Student: The target is an OsmC family protein from Parachlamydiaceae: MVKVTVLYTGELHCQVIREDPRAILETDAPLDSGGTGVSFSPTDLMASALATCIATTLALYAQRKNWDVTGMRLEVEKSMTTQPIRRIGNIVIKIQIPQDFSLEQKQALERIAASCPVHHSLHPEVKVELIFCWNN

The starting design is a 65-residue minibinder: GKLKVIIRVEGGNDDDDRYEMEFEYEADNYRELLEQVAEDLEEVMDEEDVELYLEVMEEMWENFF

The two are predicted to dock like this:
């Protein structure tokens, strides 16, 4: 069990604290909802959780194979929908890995990226698209 | 509903050379998803590496975060 404390600090800002081990992040409301736009919105955090899970999934497998994926970059685009209610509709993630892998290594990474367990905690109608952009 | 993830692979330049390859997974649950991915991986790696993939994913599921 993991314990997280959320402190509302005013102006639609929150501080989120996990103590064991200690980690801190901050959230804000989007500008169009009265926030300052300085920090992540709650739905930004959901999209970011998916992206970091994918990166971690790839990195864990790569570690076991002694493949280096340092510098992997994931660019995340989150789109909202109103059907059936206002929620995250799409998350599109472009994945760039700078190392020069063989075709077989690329094919493995492409398929393994689908296996992120955080995706199973999202509403099934959230559409997830992963786009691998290899250096060629 | 089922969980669906679409994978696109892009190569070439941004102009007329750009191409896409696309595939997807659609599953009722995480175990079914892993089985689908493992079947695809059998085409690109040997059985020992597929077993390693499954071990890594099982460890992630049980111990992730």

How does it sit?

Tutor: Its first strand pairs, backbone to backbone, with the target strand from V128 to F132. Its second strand and first helix cover the target's helical stretch from Q107 to H120, and its second helix reaches target Y61, R64 and K65. All structures and binding effects here are computed, and would need experiments to confirm them.

Student: Binder R8 pairs with the target strand and forms a salt bridge with its E129, G12 has no steady contact, and Y25 rests on target A114. Give me a call on R8H+G12A+Y25F: keep, cut, or indifferent?

Tutor: Cut; predicted binding worsens sharply, and no reliable pose emerges. Histidine is shorter than arginine and mostly neutral, so losing the salt bridge may contribute. The start remains the running best.

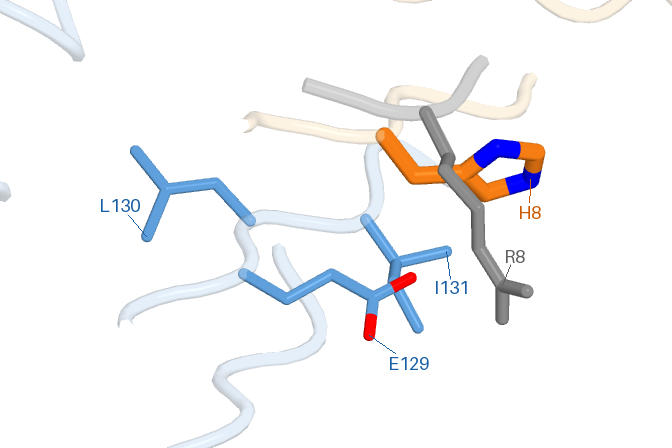
R8H laid onto the earlier pose near target E129, L130 and I131, with the old side chain gray, the new one orange and target residues blue. Here and below, any dashes link polar atoms that lie close in one sampled model; a bond that most other predictions lack is treated as absent in the text.

Student: Binder V5 sits against target A114 and L130, L33 meets target H120, and M45 grazes target Y61 and A108. How does predicted affinity change with V5L+L33M+M45V?

Tutor: It falls, and the binder's placement is uncertain. Leucine may crowd a space suited to valine, though the other swaps could matter too.

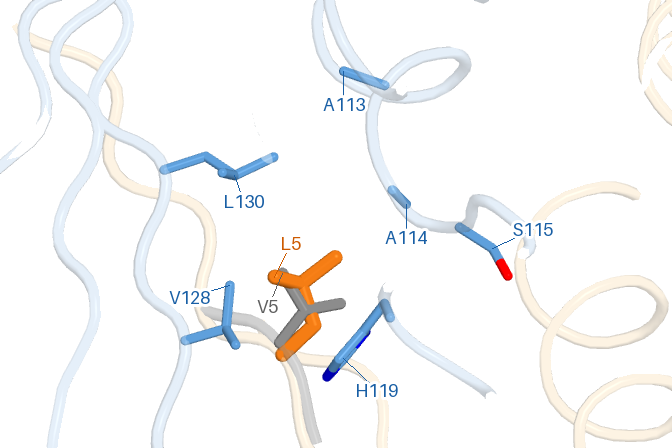
V5L near target A114, H119, V128 and L130.

Student: K2Y+R8S+V9I changes K2, which brushes target P124, R8, which bridges to target E129, and V9, beside target E110. Is binding diminished?

Tutor: Yes, predicted binding is diminished. There is no dependable pose to inspect, but serine cannot replace arginine's reach or charge, which is one possible cause.

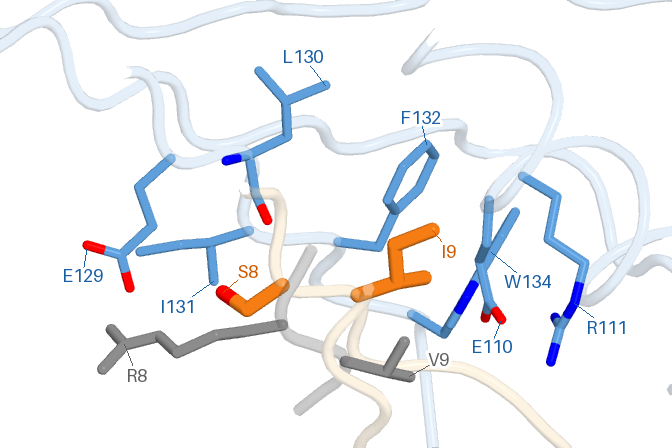
R8S and V9I laid onto the earlier pose near target E110, E129 and I131.

Student: I need a binder at least as good as the running best. Does R8Y+L33F, changing the partners of target E129 and H120, clear that bar?

Tutor: No, it is predicted to fall short, with no convincing pose. Every replacement of R8 so far removes its positive charge, suggesting the salt bridge matters, though none comes alone.

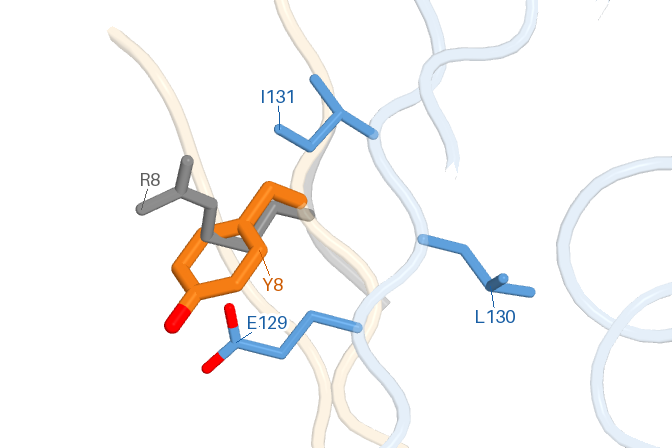
R8Y beside target E129, L130 and I131.

Student: Binder K2 skims target P124, L3 touches target H120 and P124, and L33 also meets that histidine. Which binds more tightly, K2Y+L3R+L33F or the running best?

Tutor: The running best, by prediction. The variant cannot be placed reliably. Arginine may be too long at position 3, or phenylalanine too bulky at 33.

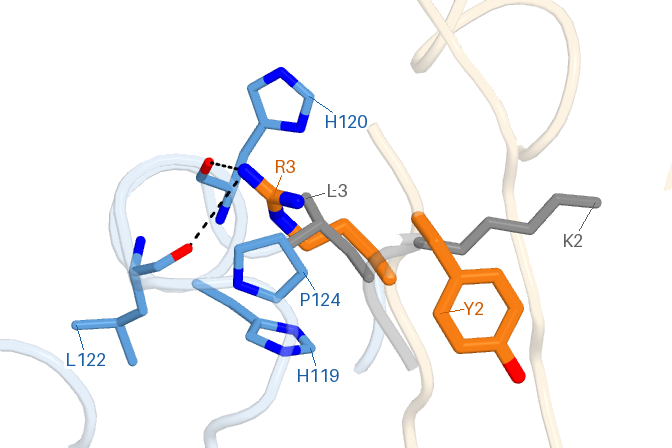
L3R and K2Y near target H119, H120, L122 and P124.

Student: Binder K4 lightly touches target H119 and V128, while V44 lies against target Q107. Should I expect K4N+V44Q to boost binding?

Tutor: No, expect a steep decline. No trustworthy pose explains it, though asparagine is a poor strand former and glutamine replaces a compact nonpolar contact.

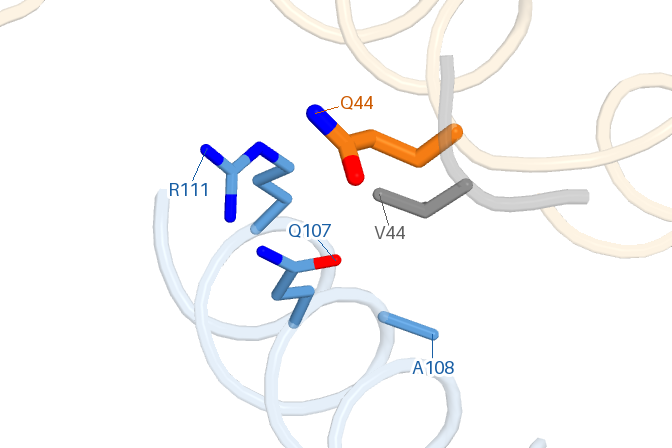
V44Q near target Q107, A108 and R111.

Student: Binder V5 contacts target A114 and L130. Binder Y53 lies against target Y61 and I112 and hydrogen-bonds to S115. Keep, cut, or indifferent on V5L+Y53F?

Tutor: Cut; modelled binding worsens greatly, leaving the pose unresolved. Phenylalanine lacks the hydroxyl for that hydrogen bond, but V5L also appears in an earlier weaker design, so either could be responsible.

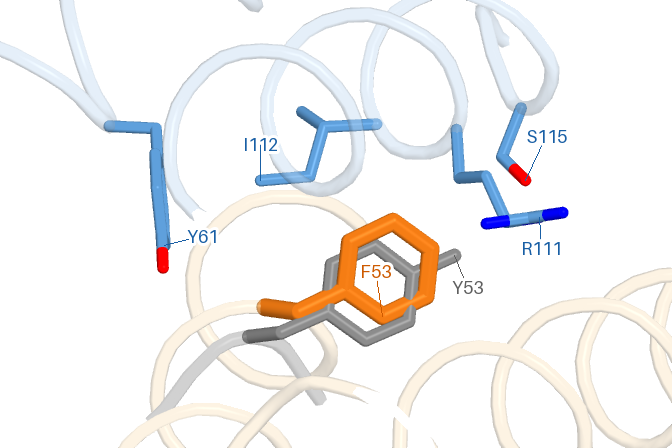
Y53F among target Y61, I112 and S115.

Student: Binder L41 nestles among target A108, R111 and I112, and E59 forms a salt bridge with target R64. Describe the change in predicted affinity from L41E+E59Q.

Tutor: It falls steeply, with no credible pose. Burying a charge in a largely nonpolar patch is probably costly, and glutamine gives up the salt bridge as well.

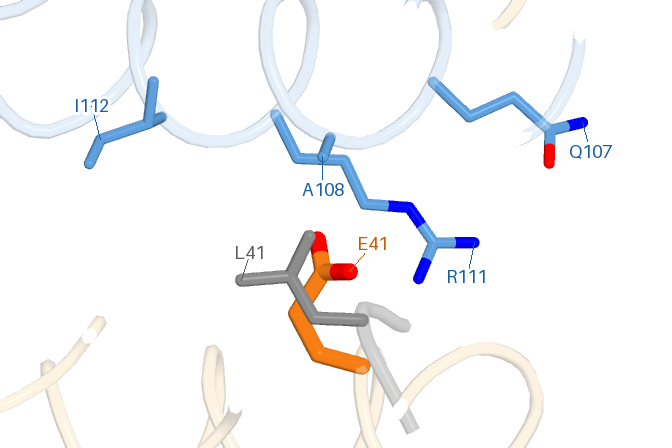
L41E near target A108, R111 and I112.

Student: Binder L3 touches target H120 and P124, while E10 touches target I131 and pairs with the backbone of F132. Is binding diminished in L3H+E10Q?

Tutor: No; it is predicted to be greatly enhanced, and this becomes the running best. H3 keeps leucine's contacts, adds target H119 and hydrogen-bonds to the backbone of target L122. Q10 adds target C133 and extends the backbone pairing to W134. Both ends of the strand seem better secured, though the credit cannot be divided.

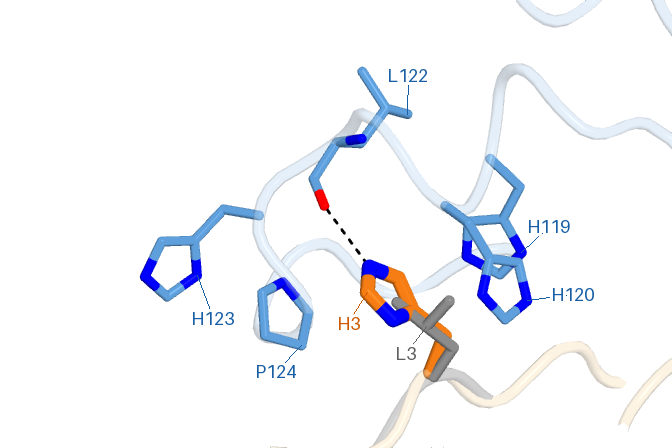
L3H among target H119, H120, L122 and P124.

Student: In that design, I7 lies on target L130 and F132, M21 grazes target E110 and R111, and L33 meets target H120. Is I7V+M21D+L33Q at least as good as the running best?

Tutor: Yes, it roughly matches it in predicted binding, but is not carried forward. V7 keeps both contacts. D21 bridges to target R111 but sits near the like-charged E110, and Q33 hydrogen-bonds to target H120 and the backbone of A114. Repulsion and the cost of shedding water may offset the new bonds.

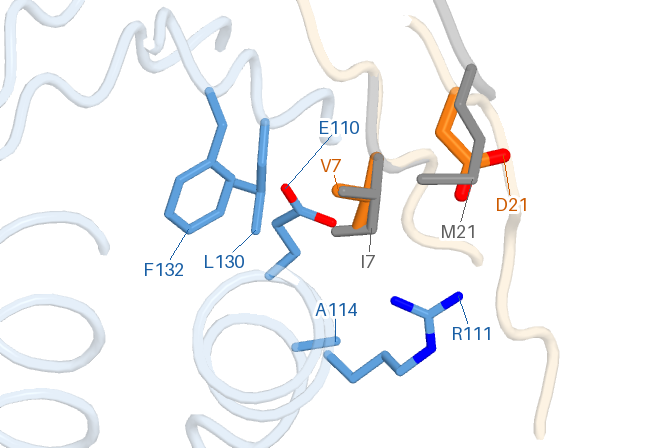
I7V and M21D near target E110, R111, L130 and F132.

Student: Binder D40 leans on target R111, and L41 on target A108, R111 and I112. Compare D40N+L41I with the running best: which binds more tightly?

Tutor: The running best, by a wide predicted margin. N40 hydrogen-bonds to target R111, but I41 loses target A108 and I112, and binder E55 loses a salt bridge to target R64. Isoleucine's branching may fit poorly, and removing a negative charge near arginine may also hurt.

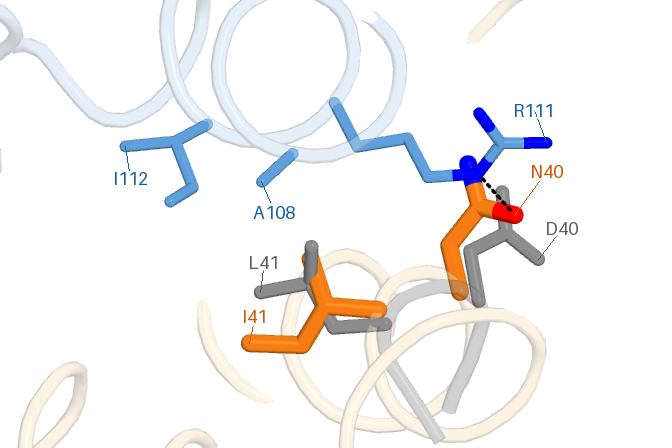
L41I and D40N beside target A108, R111 and I112.

Student: Should I expect a boost from just M21D+L33Q, replacing the light contact with target E110 and R111 and the leucine against target H120?

Tutor: No, expect little change; the running best stays. The same salt bridge, like-charge approach and hydrogen bonds appear. Extra polar bonds need not bring a net gain, and the similar result with and without I7V suggests that swap is nearly neutral here.

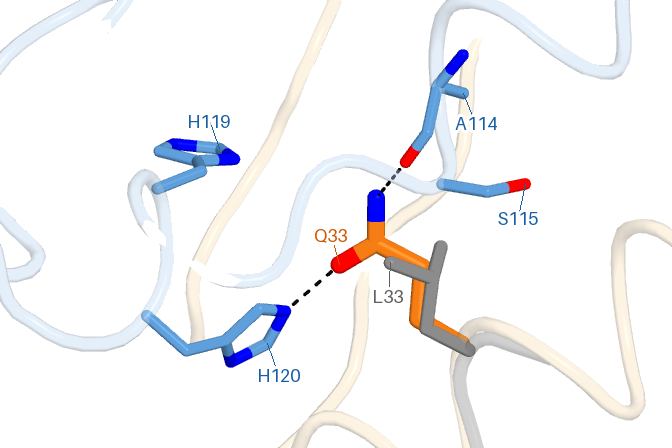
L33Q near target A114, S115, H119 and H120.

Student: Binder D40 touches target R111, and M57 touches target T57 and S115. What is your call on D40S+M57L?

Tutor: Cut; computed binding is far worse. S40 still touches target R111, but L57 only grazes target S115 and loses T57. Methionine's flexible reach may be needed, although both designs that neutralize D40 fare badly, so charge is also a suspect.

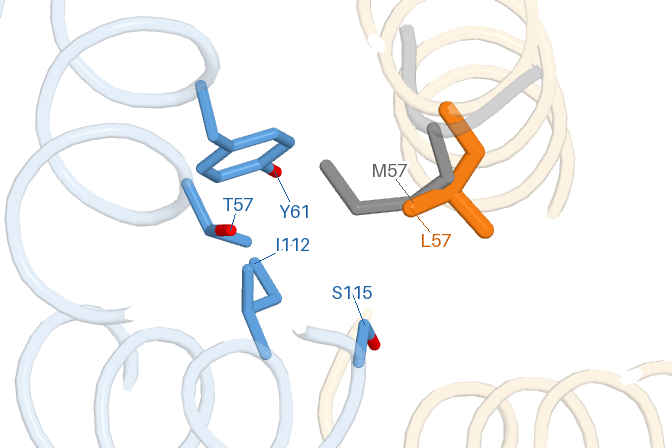
M57L near target T57, Y61, I112 and S115.

Student: Binder G11 brushes target W134. Binder Y30 rests on target S115 and P117 and hydrogen-bonds to that serine's backbone. What does G11L+Y30M do to predicted affinity?

Tutor: It drops sharply, and the placement becomes unreliable. Methionine cannot reproduce tyrosine's ring or hydroxyl, and leucine may not fit where glycine ends the strand.

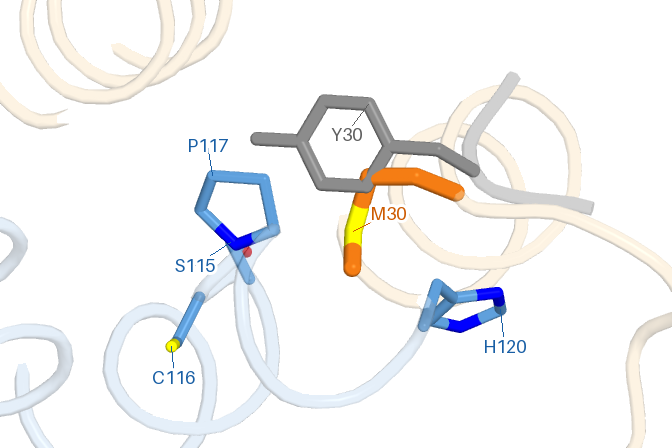
Y30M laid onto the earlier pose near target S115, P117 and H120.

Student: Binder V5 now sits among target A114, V128 and L130, and F65 against target C53 and P117. Does V5E+F65H diminish binding?

Tutor: Yes, severely in the prediction. The binder shifts, with E5 hydrogen-bonding to target H119 and H120, while H65 finds no steady partner. Binder H3 loses target H119, L122 and P124. Glutamate plausibly abandons the nonpolar patch for polar partners, dragging the strand along.

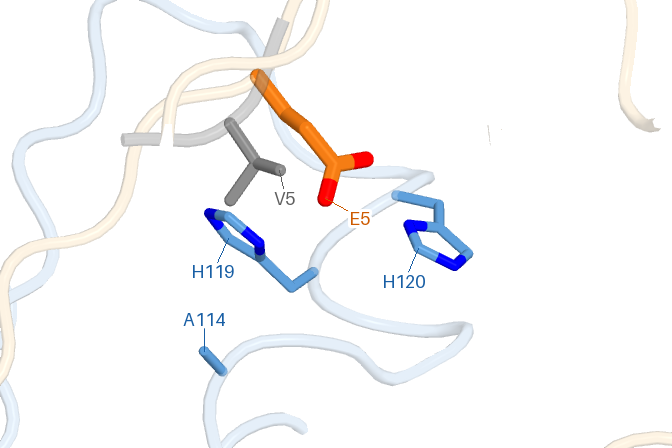
V5E near target A114, H119 and H120, with the old binder laid onto the new pose.

Student: Binder Y30 holds target S115 and P117, and F65 touches target C53 and P117. Does Y30V+F65M at least equal the running best?

Tutor: No, its predicted binding falls far short. Neither new residue keeps steady contact, the pose shifts, and H3 loses the same partners. The aromatic rings around target P117 may help position the whole binder.

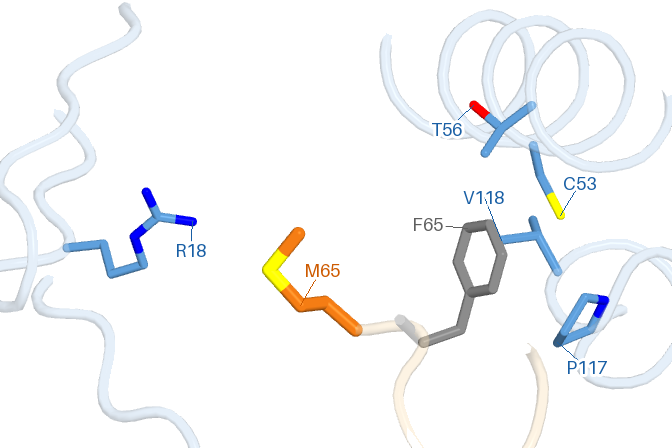
F65M with target C53, T56, P117 and V118.

Student: Binder Y19 touches target I131, F23 covers target E110 and R111, and E55 bridges to target R64. Which binds more tightly, Y19V+F23D+E55Y or the running best?

Tutor: The running best is predicted to be far tighter, and the variant has no clear pose. Aspartate near target E110 may be repelled, but the loss of two existing rings and a salt bridge could also explain it.

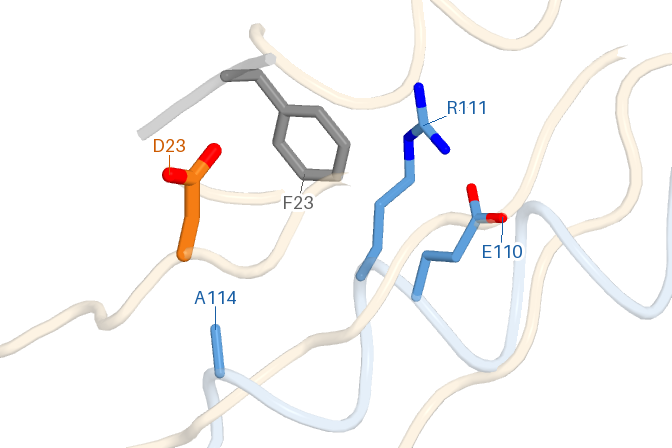
F23D laid onto the earlier pose near target E110, R111 and A114.

Student: Binder V9 touches target E110, F23 covers target E110 and R111, and D28 has no steady contact. Should I expect V9A+F23Y+D28E to boost binding?

Tutor: Yes, a boost is predicted, making this the running best. Y23 keeps the ring's contacts and hydrogen-bonds to target E110, as binder Y19 now does too. A9 still touches that glutamate, and E28 has no steady partner. The hydroxyl probably suits the acid, and alanine may make room, but no swap is isolated.

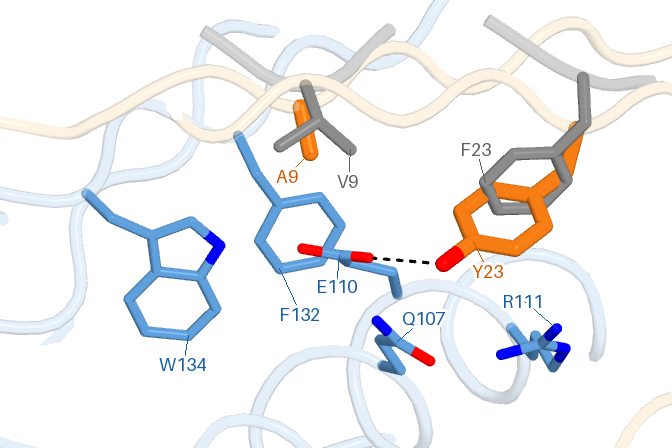
F23Y and V9A near target Q107, E110, R111 and F132.

Student: Which design is best overall?

Tutor: The one carrying L3H+E10Q and V9A+F23Y+D28E, predicted to bind far better than the start, with a confidently modelled interface: GKHKVIIRAQGGNDDDDRYEMEYEYEAENYRELLEQVAEDLEEVMDEEDVELYLEVMEEMWENFF

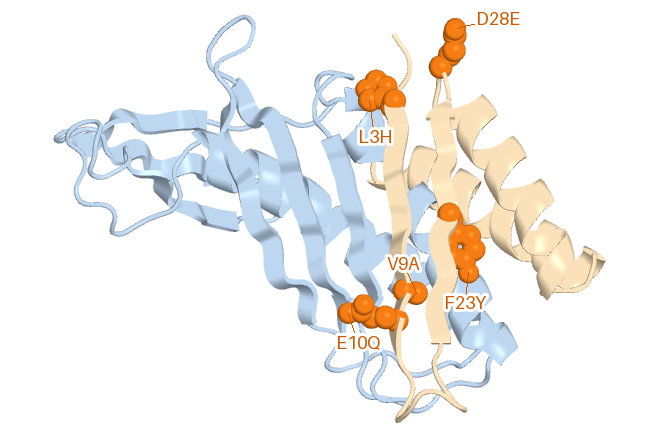
The whole final complex, with the target pale blue, the binder pale orange and side chains that differ from the start as orange spheres.

Student: What does this target want from a binder?

Tutor: The predictions favor a strand paired along target V128 to W134, with histidine at binder position 3, glutamine at 10, compact nonpolar residues at 5 and 7, and arginine at 8 facing target E129. Around target E110, they favor tyrosines at binder positions 19 and 23, with a small residue at 9.

On the binder's helices, they favor leucine at 41 against target A108 and I112, tyrosines at 30 and 53 bonding to target S115, and methionine at 57. Binder F65 joins Y30 at target P117, and acidic side chains face target R64, K65 and R111.

They disfavor charges at binder positions 5 and 41, stripping away the aromatic contacts, and neutralizing R8 or D40. Because the swaps come in groups, each of these preferences remains an inference.